# Shaping a minibinder against a Bacteroidota cupin

The starting design is an 89-residue helical minibinder that rests its second and third helices on a loop of a cupin domain-containing protein from Bacteroidota. Its C-terminal tail reaches toward the target's strands.

Target: MQTKNSNISNFPIGEENTLYQQYFSGKSWLAPLTKNKDLNVPMNNVTFEPGCRNNWHSHTGGQILIAVGGVGYYQERGKEAQRLELGDVVEIAPNIEHWHGAAPDSWFSHIAIECNPQTNNNKWLDPVSDEEYAEAVGKK

Starting design: QKKVNPADFEEVKRRFLEAVQKAKEALEAAKGEMTPERLEFAQQLLQKYANLGLRAAQDPEGLEELEKYLNILKQFIRYLREGRLFYIQ

Here is the predicted structure of the unmutated complex.
Amino acid sequence: MQTKNSNISNFPIGEENTLYQQYFSGKSWLAPLTKNKDLNVPMNNVTFEPGCRNNWHSHTGGQILIAVGGVGYYQERGKEAQRLELGDVVEIAPNIEHWHGAAPDSWFSHIAIECNPQTNNNKWLDPVSDEEYAEAVGKK
Amino acid sequence: QKKVNPADFEEVKRRFLEAVQKAKEALEAAKGEMTPERLEFAQQLLQKYANLGLRAAQDPEGLEELEKYLNILKQFIRYLREGRLFYIQ
Repeated sequence: MQTKNSNISNFPIGEENTLYQQYFSGKSWLAPLTKNKDLNVPMNNVTFEPGCRNNWHSHTGGQILIAVGGVGYYQERGKEAQRLELGDVVEIAPNIEHWHGAAPDSWFSHIAIECNPQTNNNKWLDPVSDEEYAEAVGKK
Repeated sequence: QKKVNPADFEEVKRRFLEAVQKAKEALEAAKGEMTPERLEFAQQLLQKYANLGLRAAQDPEGLEELEKYLNILKQFIRYLREGRLFYIQ
């Protein structure tokens, strides 16, 4: 039985994402939501502390994000950042360089749905610098 | 200066070295189910944390860092065995 520990969302926060900390600026948490691998649709809840975001990266098989709590941002390289709130859905096409994370004054939580999970890979790139982040979230 | 209990340091060092070996075994057992790109990523991730932990293990003052890398290796092993090391976030 999952224990709900916060007012961020109705989904579990999970354990701290220490294994992947090198790809995040700030702290994040990861909770698997699905267990039956035969369904071939891995789903995880990802939670970001205020100001936390992942590096620029891409997914060879794509990804779907569903915002489930707090306020976050999503940005594709070369485009303006998009503010995310409860209920927003982002469809991320294969190989699009992007980042996502929490607003500077809010926790943020989203479900990550893995597209094409048997072949999907992350390609981690540079951190989103404090300057890039501030520009992305401050213009909103 | 902070004091490090020598017995605690040696025990954590022992568990860290054991975790490195277990991580290598887990990776070898799983590699036939991986693409070359995934295998390379997993090997690099393991090598990074094994090296960082070995550096921390050179000096008892590194106990706190060594415990951190031990916990990271435990997470690596668990995620690998559960088939979720490559989950996107």

Binder L45, Y49, I72, Q75, F76 and Y79 surround target L19, while binder R38 hydrogen-bonds to the target's P117–N121 loop. Every structure and binding outcome here comes from computation, with nothing measured. Each round alters the parent sequence, meaning the best design so far.

## The tail tip and the helical face

What does Q89E do at the binder's C-terminus? It is predicted to be harmless, but gains nothing and is not kept. Glutamine touches target N17, Y20, F24 and L30, whereas glutamate hydrogen-bonds to target H57, H59, Q63 and H100. Repulsion from nearby target E114 may offset those bonds.

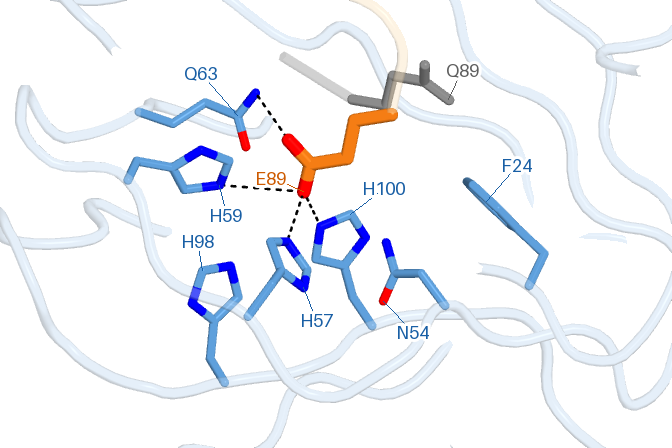
Q89E near target H57, H59, Q63 and H100, with the old side chain gray, the new one orange and target residues blue. These views use one predicted model apiece and draw its polar contacts as dashes; only those that persist from model to model count as bonds in the text.

How does K48H/R78Q, spanning both contacting helices, compare? Predicted affinity is about the same, so the parent sequence stays. H48 still lies against target Q22 without lysine's hydrogen bond, and Q78 gives up the salt bridge to target E15. Both bonds seem dispensable here.

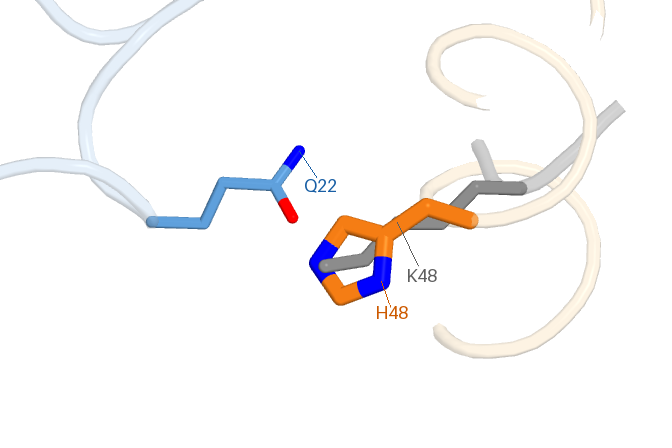
K48H beside target Q22.

What follows from Q75Y in helix 3? Predicted affinity falls. Glutamine hydrogen-bonds to target E15, T18 and the L19 backbone, while tyrosine merely leans on T18. A rigid ring probably cannot satisfy this polar stretch.

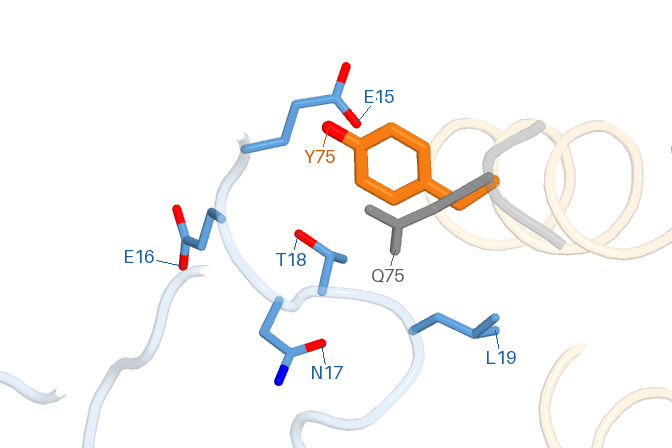
Q75Y beside target E15, T18 and L19.

And Q75H/F76I, in the same helix? The pair is predicted to be harmful. I76 preserves the contact with target L19, but H75 only grazes target E15. The missing hydrogen bonds are a plausible cause, though the substitutions are not separated.

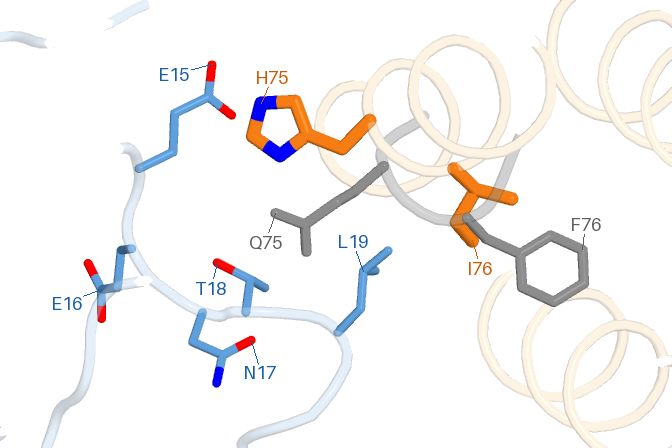
Q75H/F76I beside target E15 through L19.

## The tail and the flanking loop

How does the tail respond to L85P? Predicted affinity is lower. Leucine's backbone hydrogen-bonds to target Y20, whereas proline makes no lasting contact. Proline lacks an amide hydrogen and restricts the chain, so it may disturb the tail's placement.

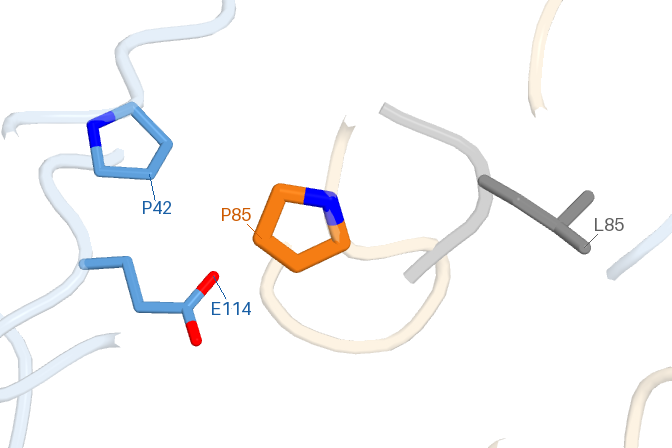
L85P near target P42 and E114, with the old binder overlaid on the new pose.

What about R38A/Q89N, in helix 2 and the tail? Predicted affinity drops. Alanine cannot replace arginine's hydrogen bonds to target P117, N120 and N121, and N89 exchanges glutamine's contacts for target W124. Either change could contribute.

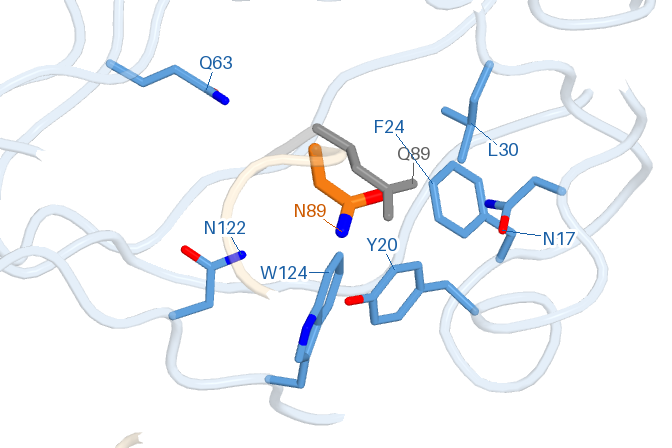
Q89N among target N17, Y20, F24 and W124.

## Around target E15 and L19

What happens with Y49N/Q75R, in helices 2 and 3? Predicted affinity rises, and this becomes the parent sequence. N49 largely withdraws from target L19. R75 forms a salt bridge with target E15, hydrogen-bonds to T18 and the E16 backbone, and lies against L19. A long, positive side chain plausibly suits this acidic loop, although neither substitution is tested alone.

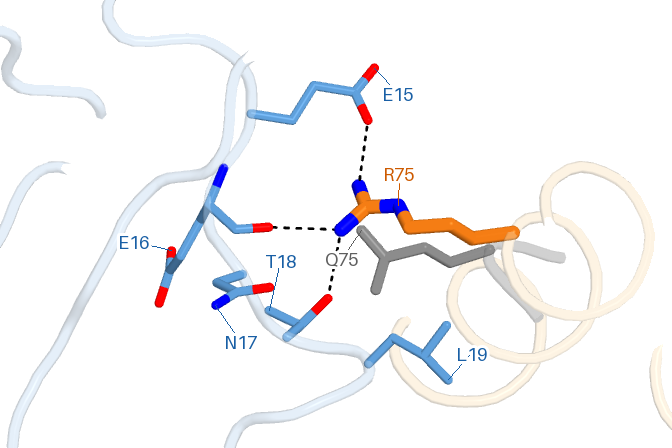
Q75R beside target E15, E16, T18 and L19.

How does L45R/R78E/G83L/Q89E fare across the helices and tail? It is predicted to be very harmful. No reliable pose emerges, so the new contacts are unknown. Placing charge against target L19 at position 45, and reversing the charge facing target E15 at 78, are possible causes.

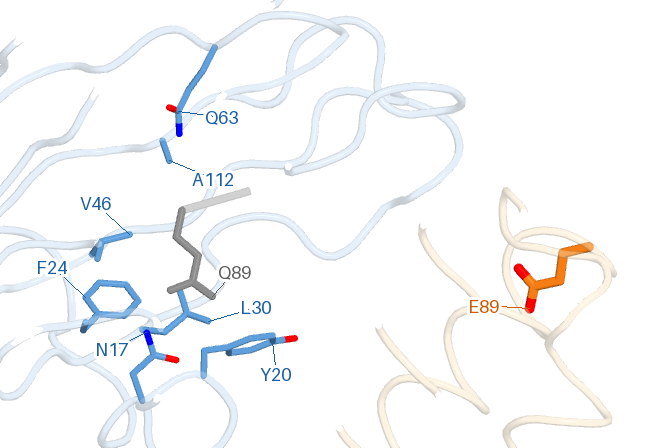
Q89E near target Y20, F24 and Q63, with the variant overlaid on the earlier pose.

What does the tail substitution L85E do? Predicted affinity falls steeply, again without a dependable pose. Leucine's contact with target Y20 runs through its backbone, yet its side chain evidently matters too. A carboxylate may sit poorly near target E114.

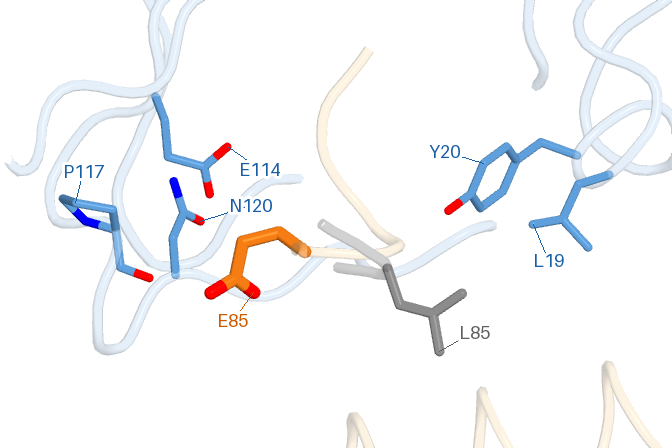
L85E near target Y20 and E114, with the variant overlaid on the earlier pose.

Where does R38M/R75E/R78K/Y87R leave the design? Predicted affinity is far lower. M38 loses its hold on the target's P117–N121 loop, and R87 moves from target P42 to L30. E75 still hydrogen-bonds to target T18, but neither it nor K78 pairs with target E15, suggesting that lost charge pairing contributes.

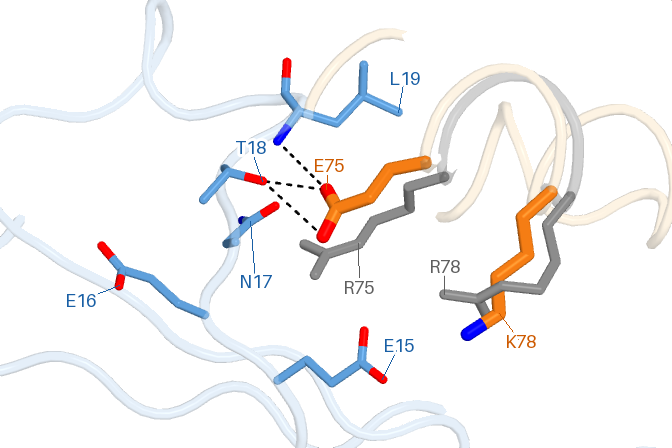
R75E/R78K beside target E15, T18 and L19.

And R38Y/R75Q/R78Y/I88A? This set is predicted to be strongly harmful. Y38 bonds to the backbone of target N120 through N122, and Q75 to the E15–L19 loop, but both salt bridges to target E15 vanish. A88 also loses isoleucine's contacts with target H59 and N122. The new hydrogen bonds apparently cannot compensate.

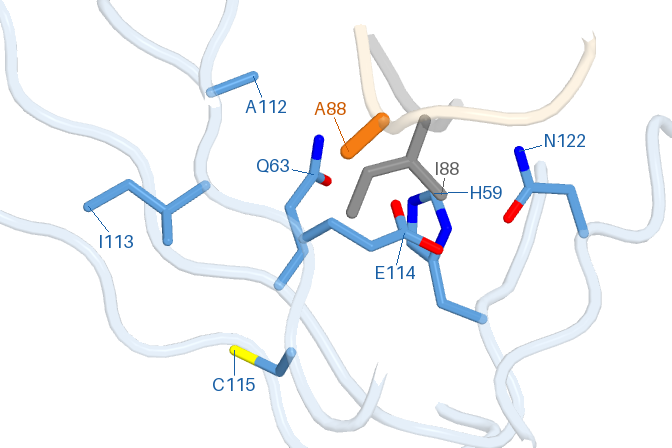
I88A among target H59, Q63, E114 and N122.

What comes of R75A/F76L/R78Q/E82K, all in helix 3? Predicted affinity falls sharply, and the model cannot place the binder with confidence. Both arginines facing target E15 are removed, which may matter, but the residues meeting target L19 and K37 also change.

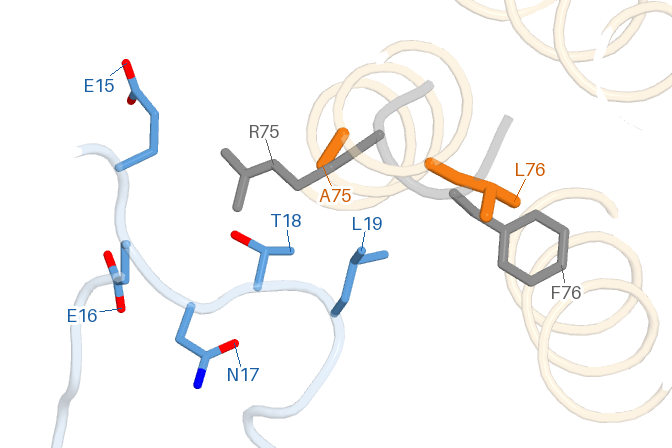
R75A/F76L beside target E15 through L19, in an uncertain pose.

How about L45D/R75S/Y87F/Q89A? Predicted affinity is much lower. D45 leaves target L19 to bond with Y23, and S75 retains only a contact with L19. F87 shifts toward target Y20 and L30, while A89 keeps just a backbone bond to target Q63. Losses at several sites probably add up.

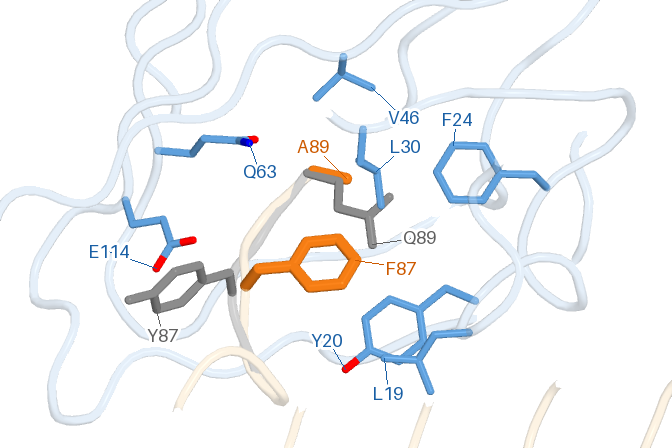
Q89A/Y87F among target Y20, F24, L30 and Q63.

## The tail against the strands

What is the effect of Q89R at the tip? Predicted affinity declines. Arginine gains a salt bridge with target E114 but abandons target N17, Y20, F24 and L30, and binder I88 loses contact with target H59, Q63 and E114. The longer side chain seems to displace its neighbor.

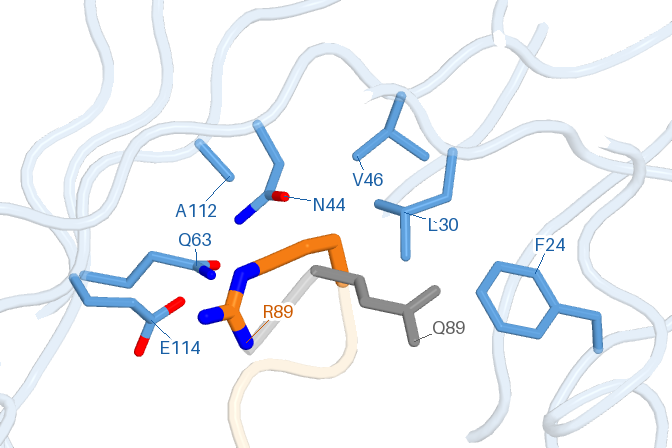
Q89R near target F24, Q63 and E114.

What does I88P do one position earlier? It is predicted to be helpful and is carried forward. Isoleucine touches target H59, Q63, E114 and N122. Proline keeps Q63 and E114, adds P42, M43, A112 and I113, and makes a backbone bond to N44. Its compact ring may fit the strands while stiffening the tail.

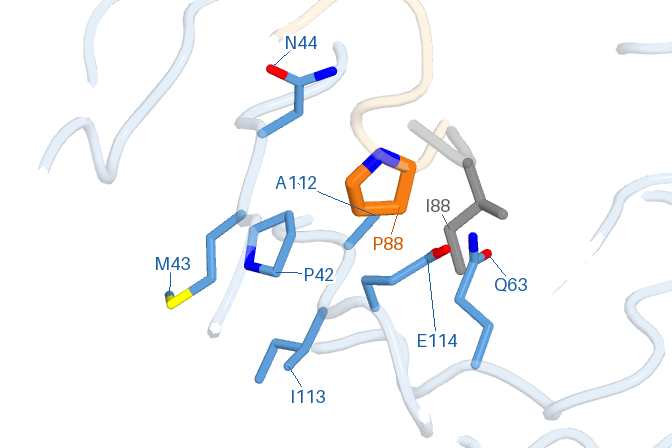
I88P against target P42, N44, Q63, A112 and E114.

How does K48H/L63Y/Y79L/Q89N perform? Predicted affinity is higher, giving a new parent sequence with a shifted pose. N89 leaves glutamine's site to hydrogen-bond with target H57, N122 and Q63 and rest against H100 and W124. L79 trades target E15 and L19 for Y20, H48 stays on target Q22, and binder Y63 makes no stable contact. No single substitution can take the credit, and Q89N also appears in a variant with lower predicted affinity, so context probably matters.

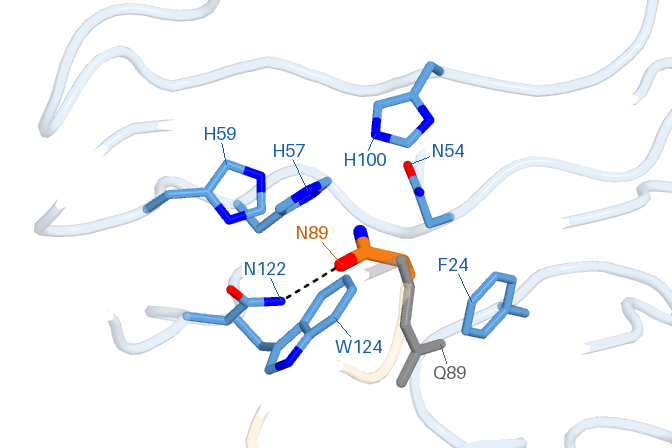
Q89N among target H57, H100, N122 and W124.

What results from H48T/Y69F/L85V/P88A? Predicted affinity drops a long way. T48 and V85 preserve their contacts with target Q22 and Y20, but F69 lacks the hydroxyl that bonds to target Q21. A88 loses the contacts with target N17, Y20, N122 and W124 that proline makes in the shifted pose, perhaps loosening the tail.

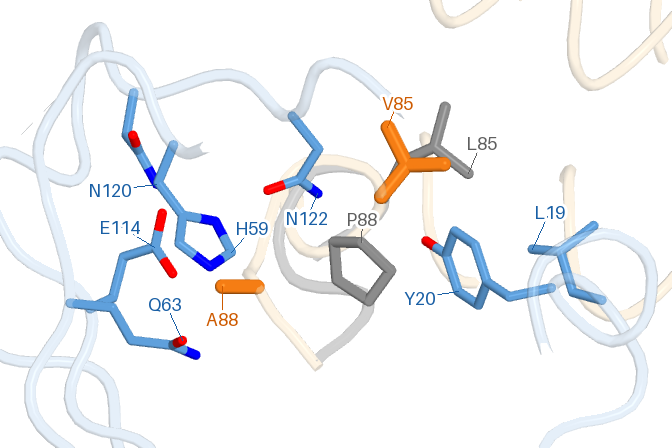
P88A/L85V near target Y20 and N122, with the old binder overlaid on the new pose.

And R84L/L85S/P88N/N89M, all in the tail? The combination is predicted to be very harmful. L84 loses the bond to target T34, and S85 turns from target Y20 to P42 and E114. N88 hydrogen-bonds along the target's strands, while M89 leaves the histidines for target Y20, F24 and L30. With so many new contacts, the list alone does not explain the decline.

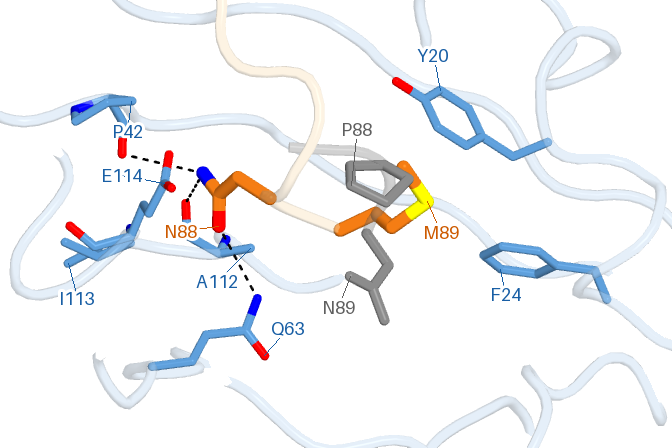
N89M/P88N among target Y20, F24, Q63 and E114.

## Helix 2 against target L19

What does L45W do in helix 2? Predicted affinity is far lower. Leucine touches target L19 and Y20, whereas tryptophan keeps L19, bonds to its backbone and loses Y20. The pose shifts, and binder R38 loses target P117, Q118 and T119, suggesting that the ring is too bulky.

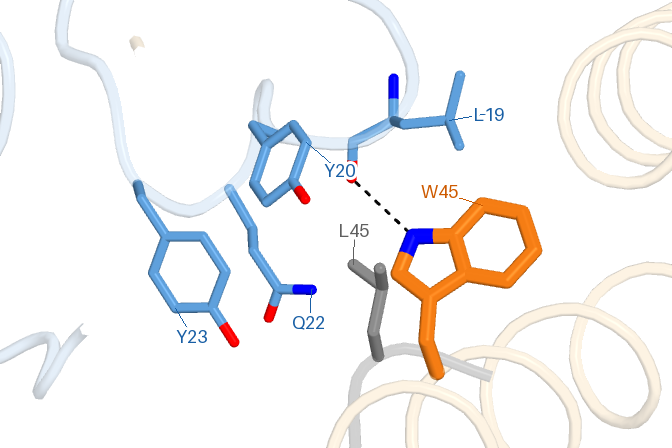
L45W beside target L19, Y20 and Y23.

## What this target wants

The best design carries K48H/Y49N/L63Y/Q75R/Y79L/I88P/Q89N. Its modelled interface is confident, and its predicted affinity is far higher than the starting design's.

Final design: QKKVNPADFEEVKRRFLEAVQKAKEALEAAKGEMTPERLEFAQQLLQHNANLGLRAAQDPEGYEELEKYLNILKRFIRLLREGRLFYPN

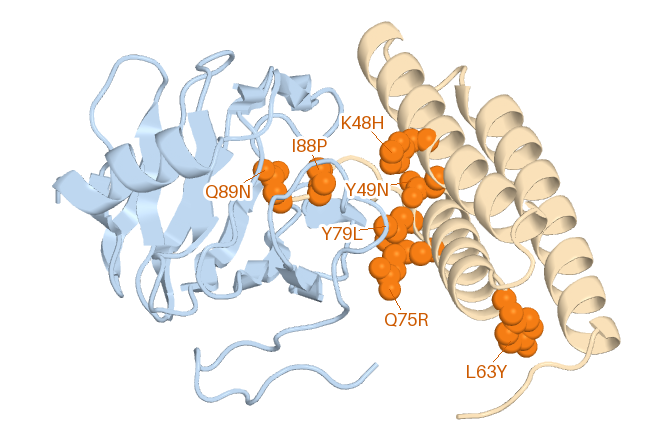
The final complex, with the target pale blue, the binder pale orange and side chains that differ from the start as orange spheres.

The predictions favor a hydrophobic surface around target L19 and Y20, supplied by binder F41, L45, I72, F76 and L79, with leucine's modest size at 45. They favor arginine at binder 75, facing target E15, and at 38, reaching the target's P117–N121 loop, although much of that evidence comes from combined substitutions. Binder positions 48 and 78 appear more tolerant.

In the tail, they favor leucine at 85, proline at 88 and, in the final context, a small polar asparagine at 89 beside the target's histidines. They argue against rings at 75, bulk or charge at 45, proline or glutamate at 85, and arginine at 89, even when such changes add a hydrogen bond or salt bridge.